Design review of a minibinder against a Dyella DUF2845 protein

The target is a DUF2845 domain-containing protein from an unclassified Dyella.

Target sequence: MRRLVLMSVLALASVAAHAASTLRIGSQVLTVGESASRAIQLLGEPSFKEPIETRHGGYVGQRWQYQRENSQVTTLTVIGGKVTKIEELSN

Starting binder sequence: DSYEEELEAFLNEDFEDDFEDFEDEDDELEDLIEEFLGQKKGLQEARRQYRNYMRKNGASGNDPMARFYKEEYKNYLRQYKRLKRKIIRKLAQ

Computed backbone of the complex, before any changes:
Amino acid sequence: MRRLVLMSVLALASVAAHAASTLRIGSQVLTVGESASRAIQLLGEPSFKEPIETRHGGYVGQRWQYQRENSQVTTLTVIGGKVTKIEELSN
Amino acid sequence: DSYEEELEAFLNEDFEDDFEDFEDEDDELEDLIEEFLGQKKGLQEARRQYRNYMRKNGASGNDPMARFYKEEYKNYLRQYKRLKRKIIRKLAQ
């Protein structure tokens, strides 16, 4: 049984996602708290959107995924028309 | 002009209800109603933002922000209806 391999896969997934307060896009910066319109202005439309649901299935916002350079993925949490979280996933 | 007619029909959907007057005997039902009221508030805000954006940019706009506001309104509306149906079903028991 290869438990070391299973632990390695889990560790990669855990380390690969980092929460940040800012995201640099060329010479410009997107900051947590800024509007969804600012995010679209800087990054364009996301390649993938996933709704965020409440306990009983209500809608509160979306997670937006952007394919970045070097196979990096940036995930924005957008709630109430504002960016509330920025996560960077290194590959 | 067909976009204006479609936009007005899309935004004129009635979502008034009286659930705020219901008695809260069940902790699970009370939690569901609280979540529904939050959803209703979110729906009202999404509708306002979509209407405001389209007014400033024209009812036929199809830029990325127009699509974002339209999708937000649709998402809030869909789940508002879903939660409303859940409440109605629980009250029928």
């Amino acid at each position: 049984m290869r438990r070391l391999v299973l632990m390695s896969v889990l560790a990669l997934a855990s380390v690969a996602a980092h929460a940040a307060s800012t995201l640099r896009i060329g010479s410009q910066v997107l900051t947590v708290g800024e509007s969804a319109s600012r995010a679209i202005q800087l990054l364009g439309e996301p390649s993938f959107k996933e709704p965020i649901e409440t306990r009983h299935g209500g809608y509160v916002g979306q997670r937006w995924q952007y394919q970045r350079e070097n196979s990096q993925v940036t995930t924005l949490t957008v709630i109430g028309g504002k960016v509330t979280k920025i996560e960077e996933l290194s590959n | 002009d067909s976009y204006e007619e479609e936009l007005e029909a899309f935004l004129n959907e009635d979502f008034e209800d009286d659930f705020e007057d219901f008695e809260d005997e069940d902790d699970e039902l009370e939690d569901l109603i609280e979540e529904f009221l939050g959803q209703k508030k979110g729906l009202q805000e999404a509708r306002r933002q979509y209407r405001n954006y389209m007014r400033k940019n024209g009812a036929s706009g199809n830029d990325p922000m127009a699509r974002f506001y339209k999708e937000e309104y649709k998402n809030y509306l869909r789940q508002y209806k879903r939660l409303k149906r859940k409440i109605i079903r629980k009250l029928a028991q």

Every structure and effect described here comes from computational prediction rather than measurement.

In round 1, with F68→M and E72→L applied to the starting design, predicted binding to the target is greatly reduced. Both positions lie in binder helix 4. F68 rests against a hydrophobic patch formed by target A36, I40 and W64, while E72 lies against target Y59 and hydrogen-bonds to it. The changes remove an aromatic ring from one site and a hydrogen-bonding group from the other. The variant cannot be placed reliably on the target, so there are no new contacts to show which loss matters more. The starting design stays.

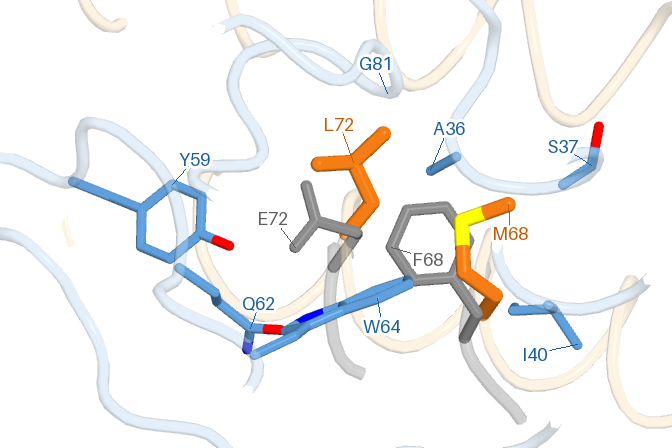
F68→M and E72→L near target A36, I40, Y59 and W64, with old side chains in gray, new ones in orange and target residues in blue. Only one of the repeated predictions is pictured each time, with dashes for its possible hydrogen bonds; some don't hold up in repeat predictions, and the text doesn't count them.

For round 2, the calculations indicate that F68→Y and Q79→Y strongly favor complex formation with the target. Y68 keeps a ring on target A36, I40 and W64. Farther along helix 4, Y79 retains the glutamine's contacts with target G58 and Y59 and also reaches target E53, touching it and forming a hydrogen bond. Binder L83 gains contact with target G57, while binder E35 loses its hydrogen bond to the backbone of target G58. The broad ring and polar tip of Y79 offer a plausible explanation, though neither change is tested alone. Both are carried forward in the best design so far.

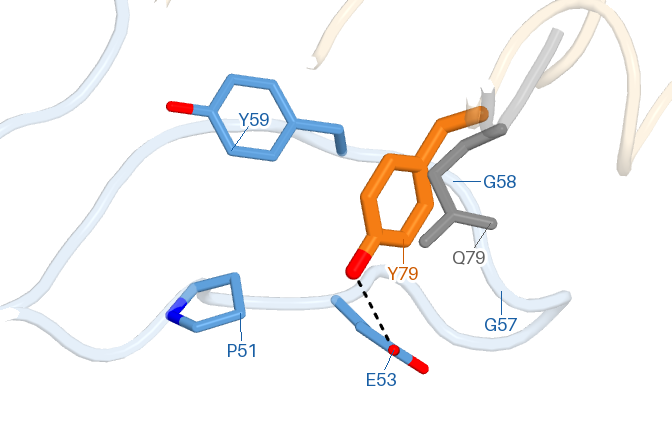
Q79→Y beside target E53, G58 and Y59.

If the binder takes on E28→V, E35→R and R67→E in round 3, its engagement with the target is expected to be severely impaired. In helix 3, E28 forms a salt bridge with target R55, and E35 hydrogen-bonds to target T54 and the backbone of R55 and H56, all in one loop. V28 makes no lasting contact, and R35 holds only target H56. In helix 4, E67 gives up the arginine's salt bridge with target E45. Binder D31 also loses its bridge to target R55. The changes probably spoil the charge match on both helices, and none is kept.

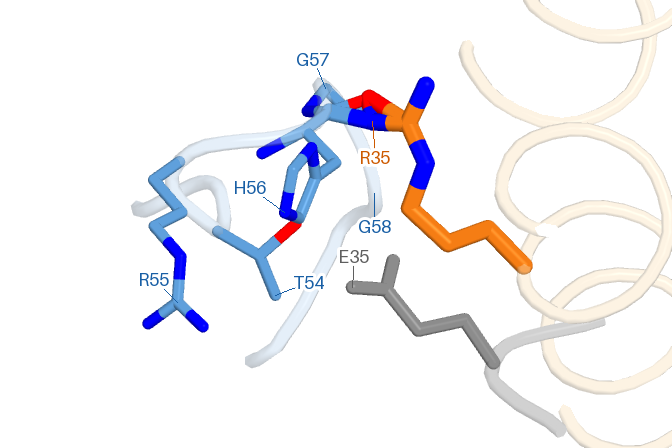
E35→R at the target loop from T54 to G58.

In round 4, the modelled grip of the D31→N and N75→L variant on the target neither tightens nor loosens appreciably. In helix 3, the neutral N31 loses the salt bridge with target R55 and only grazes R55 and H56. In helix 4, L75 gives up a hydrogen bond to target Y59 but lies against both Y59 and Q62. Either these polar interactions are dispensable or the leucine's packing offsets their loss. The round 2 design stays.

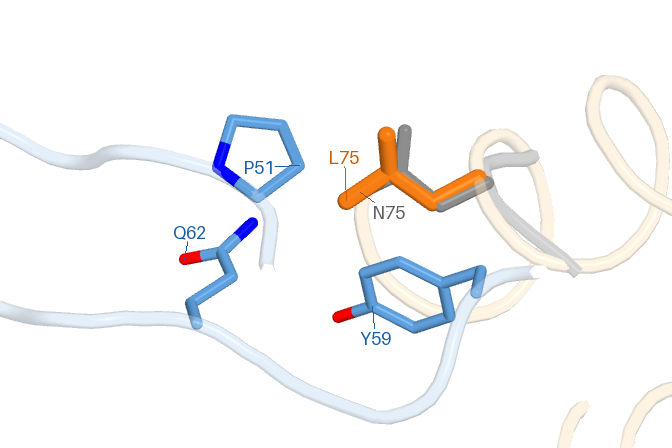
N75→L near target P51, Y59 and Q62.

In terms of predicted binding, E35→T, P64→A and E72→Y make the round 5 binder inferior to the best design so far. T35 still touches target H56 but loses the glutamate's hydrogen bonds to the loop, probably because it is short and uncharged. The bridge from binder D31 to target R55 goes too. In helix 4, A64 touches target E45 as the proline does, and Y72 stays against target Y59 without the hydrogen bond. The lost polar contacts are the likely cost, and the changes are dropped.

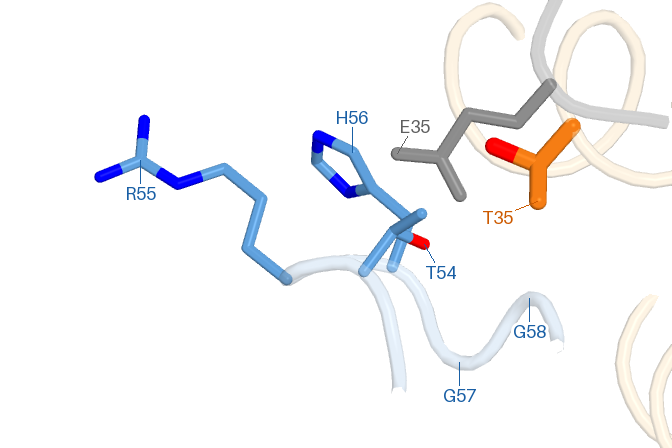
E35→T beside target T54, R55 and H56.

Given D27→E, G38→M and M65→I, the round 6 variant is expected to surpass the best design so far in binding the target. Positions 27 and 38, in helix 3, have no consistent target contact before or after. In helix 4, I65 keeps the methionine's contacts with S37 and I40 on the target's helix and adds Q41. Binder D31 also comes to rest on target H56 and hydrogen-bonds to it. A branched, less flexible hydrophobic side chain may fit the helical surface better, although the other changes could contribute indirectly. All three are carried forward.

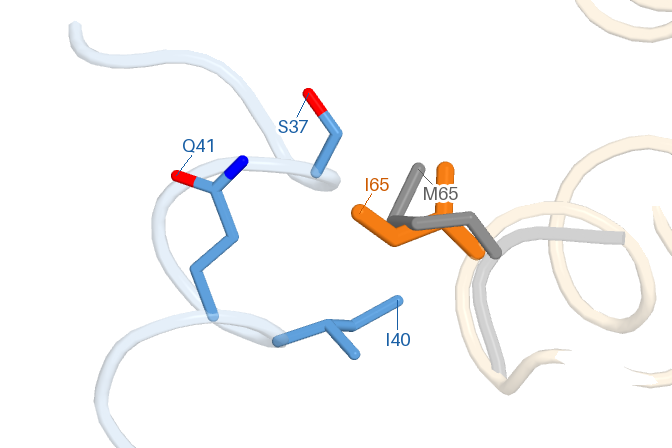
M65→I beside target S37, I40 and Q41.

With E28→T, E35→I and L83→Y applied in round 7, predicted binding is reduced. T28 loses contact with target R55 and H56. I35 touches target H56, but its hydrocarbon side chain cannot hydrogen-bond to the loop, and binder D31 lets go of the loop as well. In helix 4, Y83 hydrogen-bonds to the backbone of target G57 but no longer covers H56 and G58 as the leucine does. A looser hold on this loop probably accounts for the result, and the round 6 design stays.

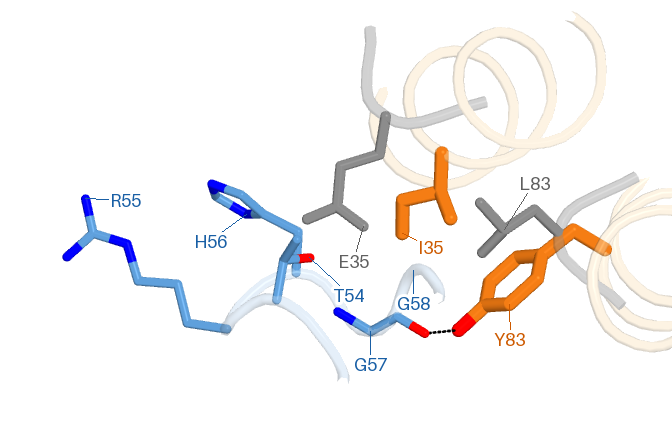
E35→I and L83→Y around the target loop from T54 to G58.

For round 8, the calculations indicate that E35→I, K56→Q and N75→Q disfavor complex formation. I35 only brushes the target loop, and binder E28 and D31 both lose their salt bridges with target R55. Binder position 56, in helix 3, has no regular contact in either form. Q75 stays against target Y59 without the hydrogen bond, a loss tolerated in round 4, so suspicion falls mainly on position 35. Nothing is retained.

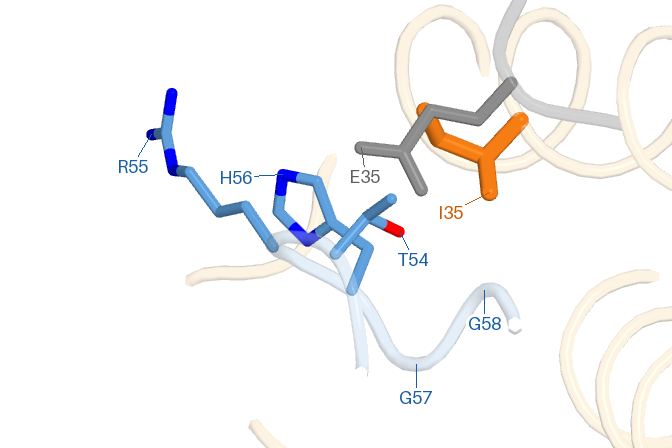
E35→I near target T54, R55, H56 and G58.

If the binder takes on D31→E and E71→D in round 9, its engagement with the target is expected to be preserved. The longer E31 keeps the salt bridge with target R55 and the hydrogen bond and packing with H56. In helix 4, the shorter D71 still pairs with target K49, though it loses a hydrogen bond to Q62. Both sites seem to accept either acid. With no clear gain, the changes are left out.

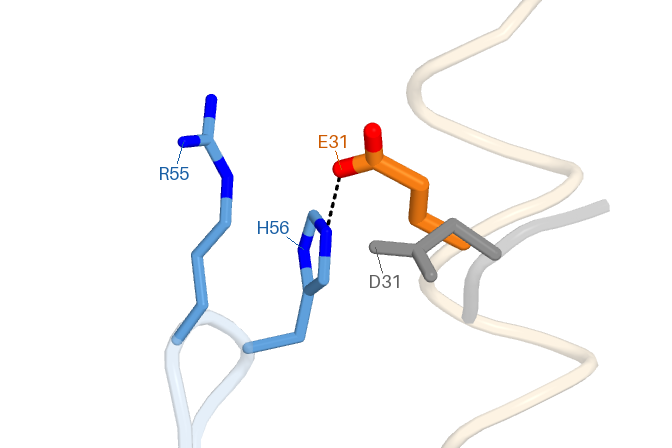
D31→E beside target R55 and H56.

In round 10, the modelled grip of the N75→A and Y79→K variant loosens. A75 touches target Y59 but no longer hydrogen-bonds to it. K79 forms a salt bridge with target E53 and stays on G58 and Y59, yet lacks the tyrosine's packing against E53. Meanwhile binder R82 loses its own bridge to target E53 and its hydrogen bond to the backbone of target G57. The lysine may merely take over its neighbor's partner while sacrificing the ring. Neither change is kept.

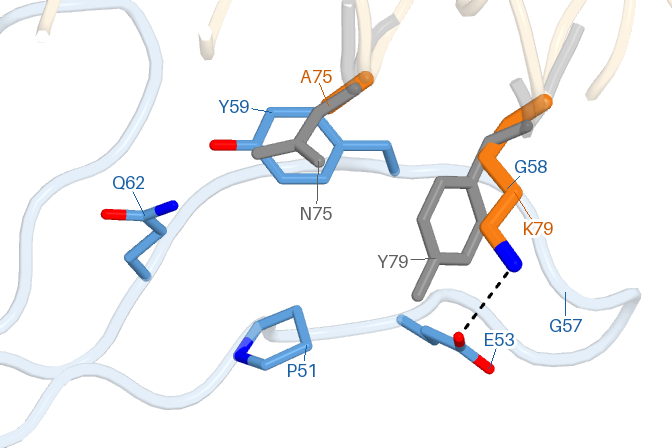
Y79→K and N75→A near target E53, G58, Y59 and Q62.

In terms of predicted binding, D24→N and D31→E put the round 11 binder on par with the best design so far. Position 24 sits in a binder loop and engages the target in neither form. E31 again reproduces the aspartate's contacts with target R55 and H56, supporting the idea that the two acids are interchangeable here. The round 6 design stays.

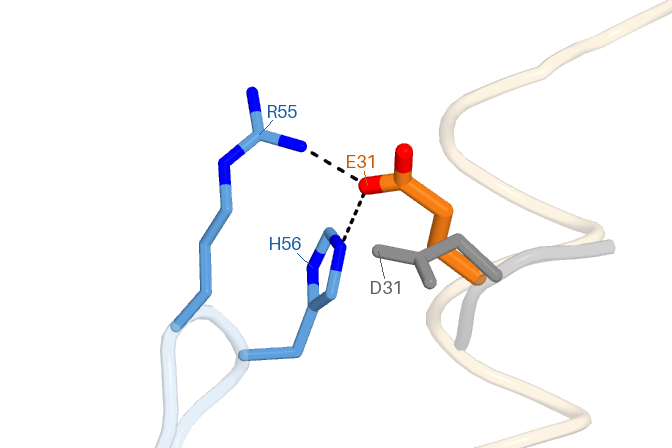
D31→E with target R55 and H56.

Given E28→D, I65→S and Y79→L, the round 12 variant is expected to fall short of the best design so far. The shorter D28 no longer reaches target R55 or H56. The small, polar S65 keeps only target S37, leaving I40 and Q41. L79 still lies against target E53, G58 and Y59 but has no hydroxyl to bond with E53. Binder D31 and E35 also lose some of their hold on the target loop. Any of these losses could contribute, and the changes are dropped.

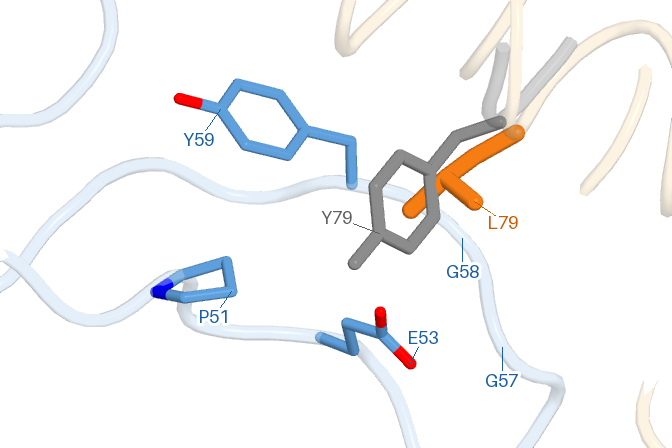
Y79→L beside target E53, G58 and Y59.

With E28→D, L32→M and Y69→L applied in round 13, predicted binding is maintained. D28 again loses the bridge to target R55, while binder E27 picks up packing and a hydrogen bond with target H56, perhaps compensating. In helix 3, M32 rests on target H56 as the leucine does. In helix 4, L69 gives up only a glancing contact with target S37. Tolerance of D28 here suggests that the round 12 decline owes more to positions 65 and 79. These changes are not adopted.

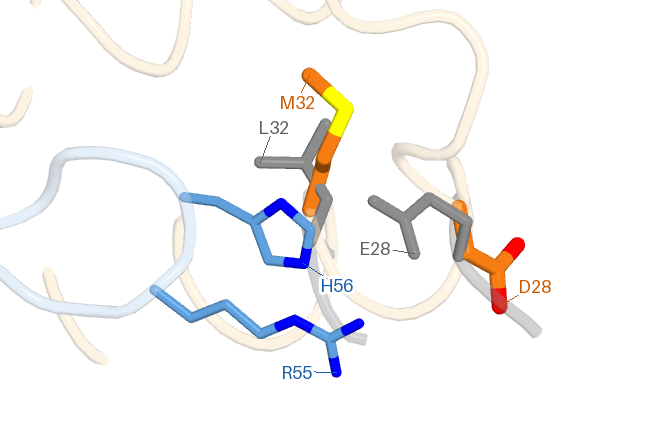
E28→D and L32→M near target R55 and H56.

For round 14, the calculations indicate that L11→A and N52→R are roughly neutral toward complex formation. Position 11 is in binder helix 1 and position 52 in helix 3. Neither holds a contact with the target before or after, which fits the lack of effect. The best design so far is unchanged.

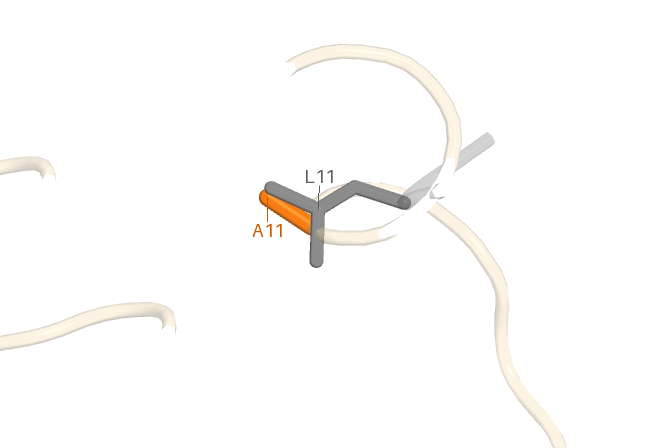
L11→A, with no target residue close enough to be drawn.

If the binder takes on E35→I and R67→K in round 15, its engagement with the target is expected to be impaired. K67 preserves the salt bridge with target E45. I35 touches only target H56, and once more the hydrogen bonds of position 35 vanish along with the bridges from binder E28 and D31 to target R55. The recurrence suggests that E35 positions the loop for the neighboring acids. Both changes are discarded.

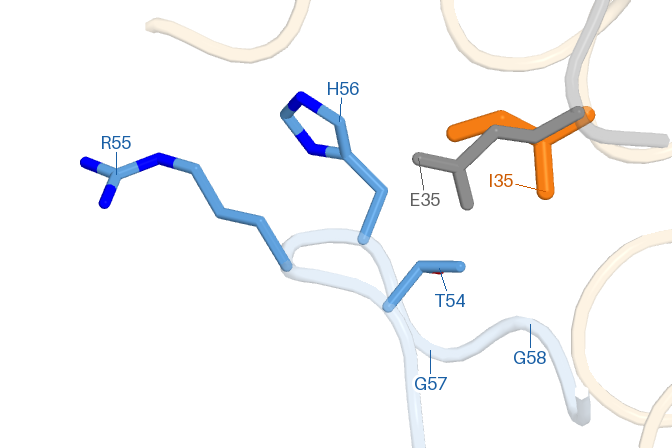
E35→I at the target loop from T54 to G58.

In round 16, the modelled grip of the P64→K and Y76→L variant loosens. K64 keeps contact with target E45 and adds I40, without forming a salt bridge. L76, also in helix 4, stays against target Y59 as the tyrosine does. These local contacts do not explain the decline. Binder E35 does lose its hydrogen bonds to the backbone of target R55 and H56, which may reflect a shift in how the binder sits. Neither change is kept.

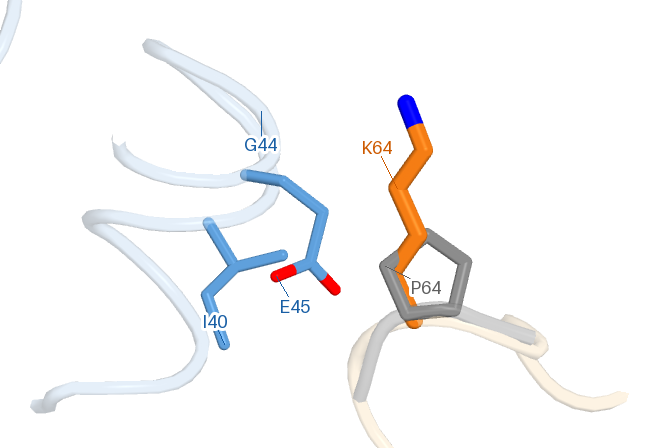
P64→K near target I40, G44 and E45.

In terms of predicted binding, P64→N, I65→G and L83→N make the round 17 binder inferior to the best design so far. N64 touches target I40 instead of E45, and G65 only skims target S37. N83 hydrogen-bonds to the backbone of target G57 but loses the leucine's packing across H56 to G58. The salt bridges from binder E71 to target K49 and binder R82 to target E53 also disappear. Lost nonpolar contact is a likely cause, and glycine may also destabilize helix 4. The changes are dropped.

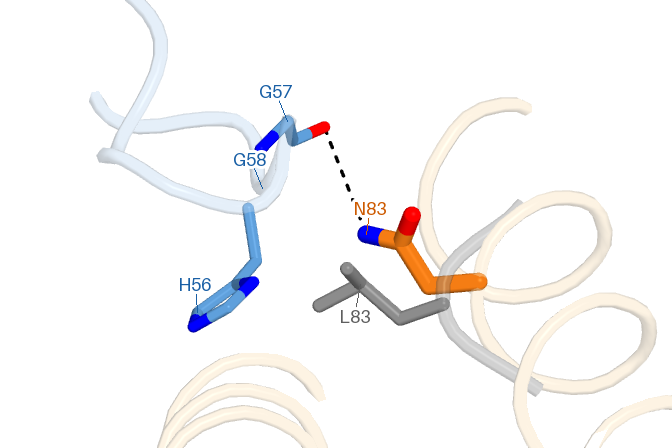
L83→N beside target H56, G57 and G58.

The best design overall is that of round 6, which carries D27→E, G38→M, M65→I, F68→Y and Q79→Y. It is predicted to bind far better than the starting design, and its interface is modelled with confidence.

Final binder sequence: DSYEEELEAFLNEDFEDDFEDFEDEDEELEDLIEEFLMQKKGLQEARRQYRNYMRKNGASGNDPIARYYKEEYKNYLRYYKRLKRKIIRKLAQ

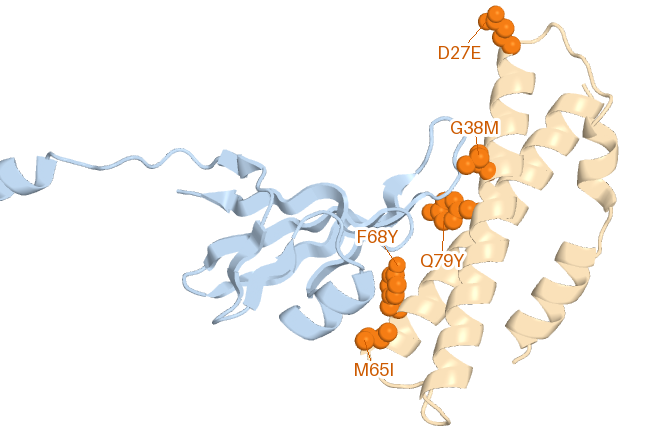
The final complex, with the target in pale blue, the binder in pale orange and side chains that differ from the start as orange spheres.

The predictions favor an acidic face on binder helix 3 against target T54, R55 and H56. Glutamate at position 35 appears central, since every variant with arginine, threonine or isoleucine there fares worse, though always alongside other changes. Its neighbors are more forgiving: position 31 accepts either acid or, in one variant, asparagine, position 28 accepts aspartate, and position 32 accepts methionine.

On helix 4, the predictions favor a hydrophobic side chain such as isoleucine at 65 against target S37, I40 and Q41, and an aromatic ring at 68 against target A36, I40 and W64. They also favor tyrosine at 79 spanning target E53, G58 and Y59, and leucine at 83 over the target loop. Binder E72 and Y76 are best left beside target Y59, and P64 beside target E45. Charges should stay complementary, with a base at 67 for target E45, an acid at 71 for target K49 and arginine at 82 for target E53. The things to avoid are reversing interface charges, stripping the hydrogen bonds from position 35, and trading the rings and branched hydrophobic side chains at the helix 4 interface for smaller ones.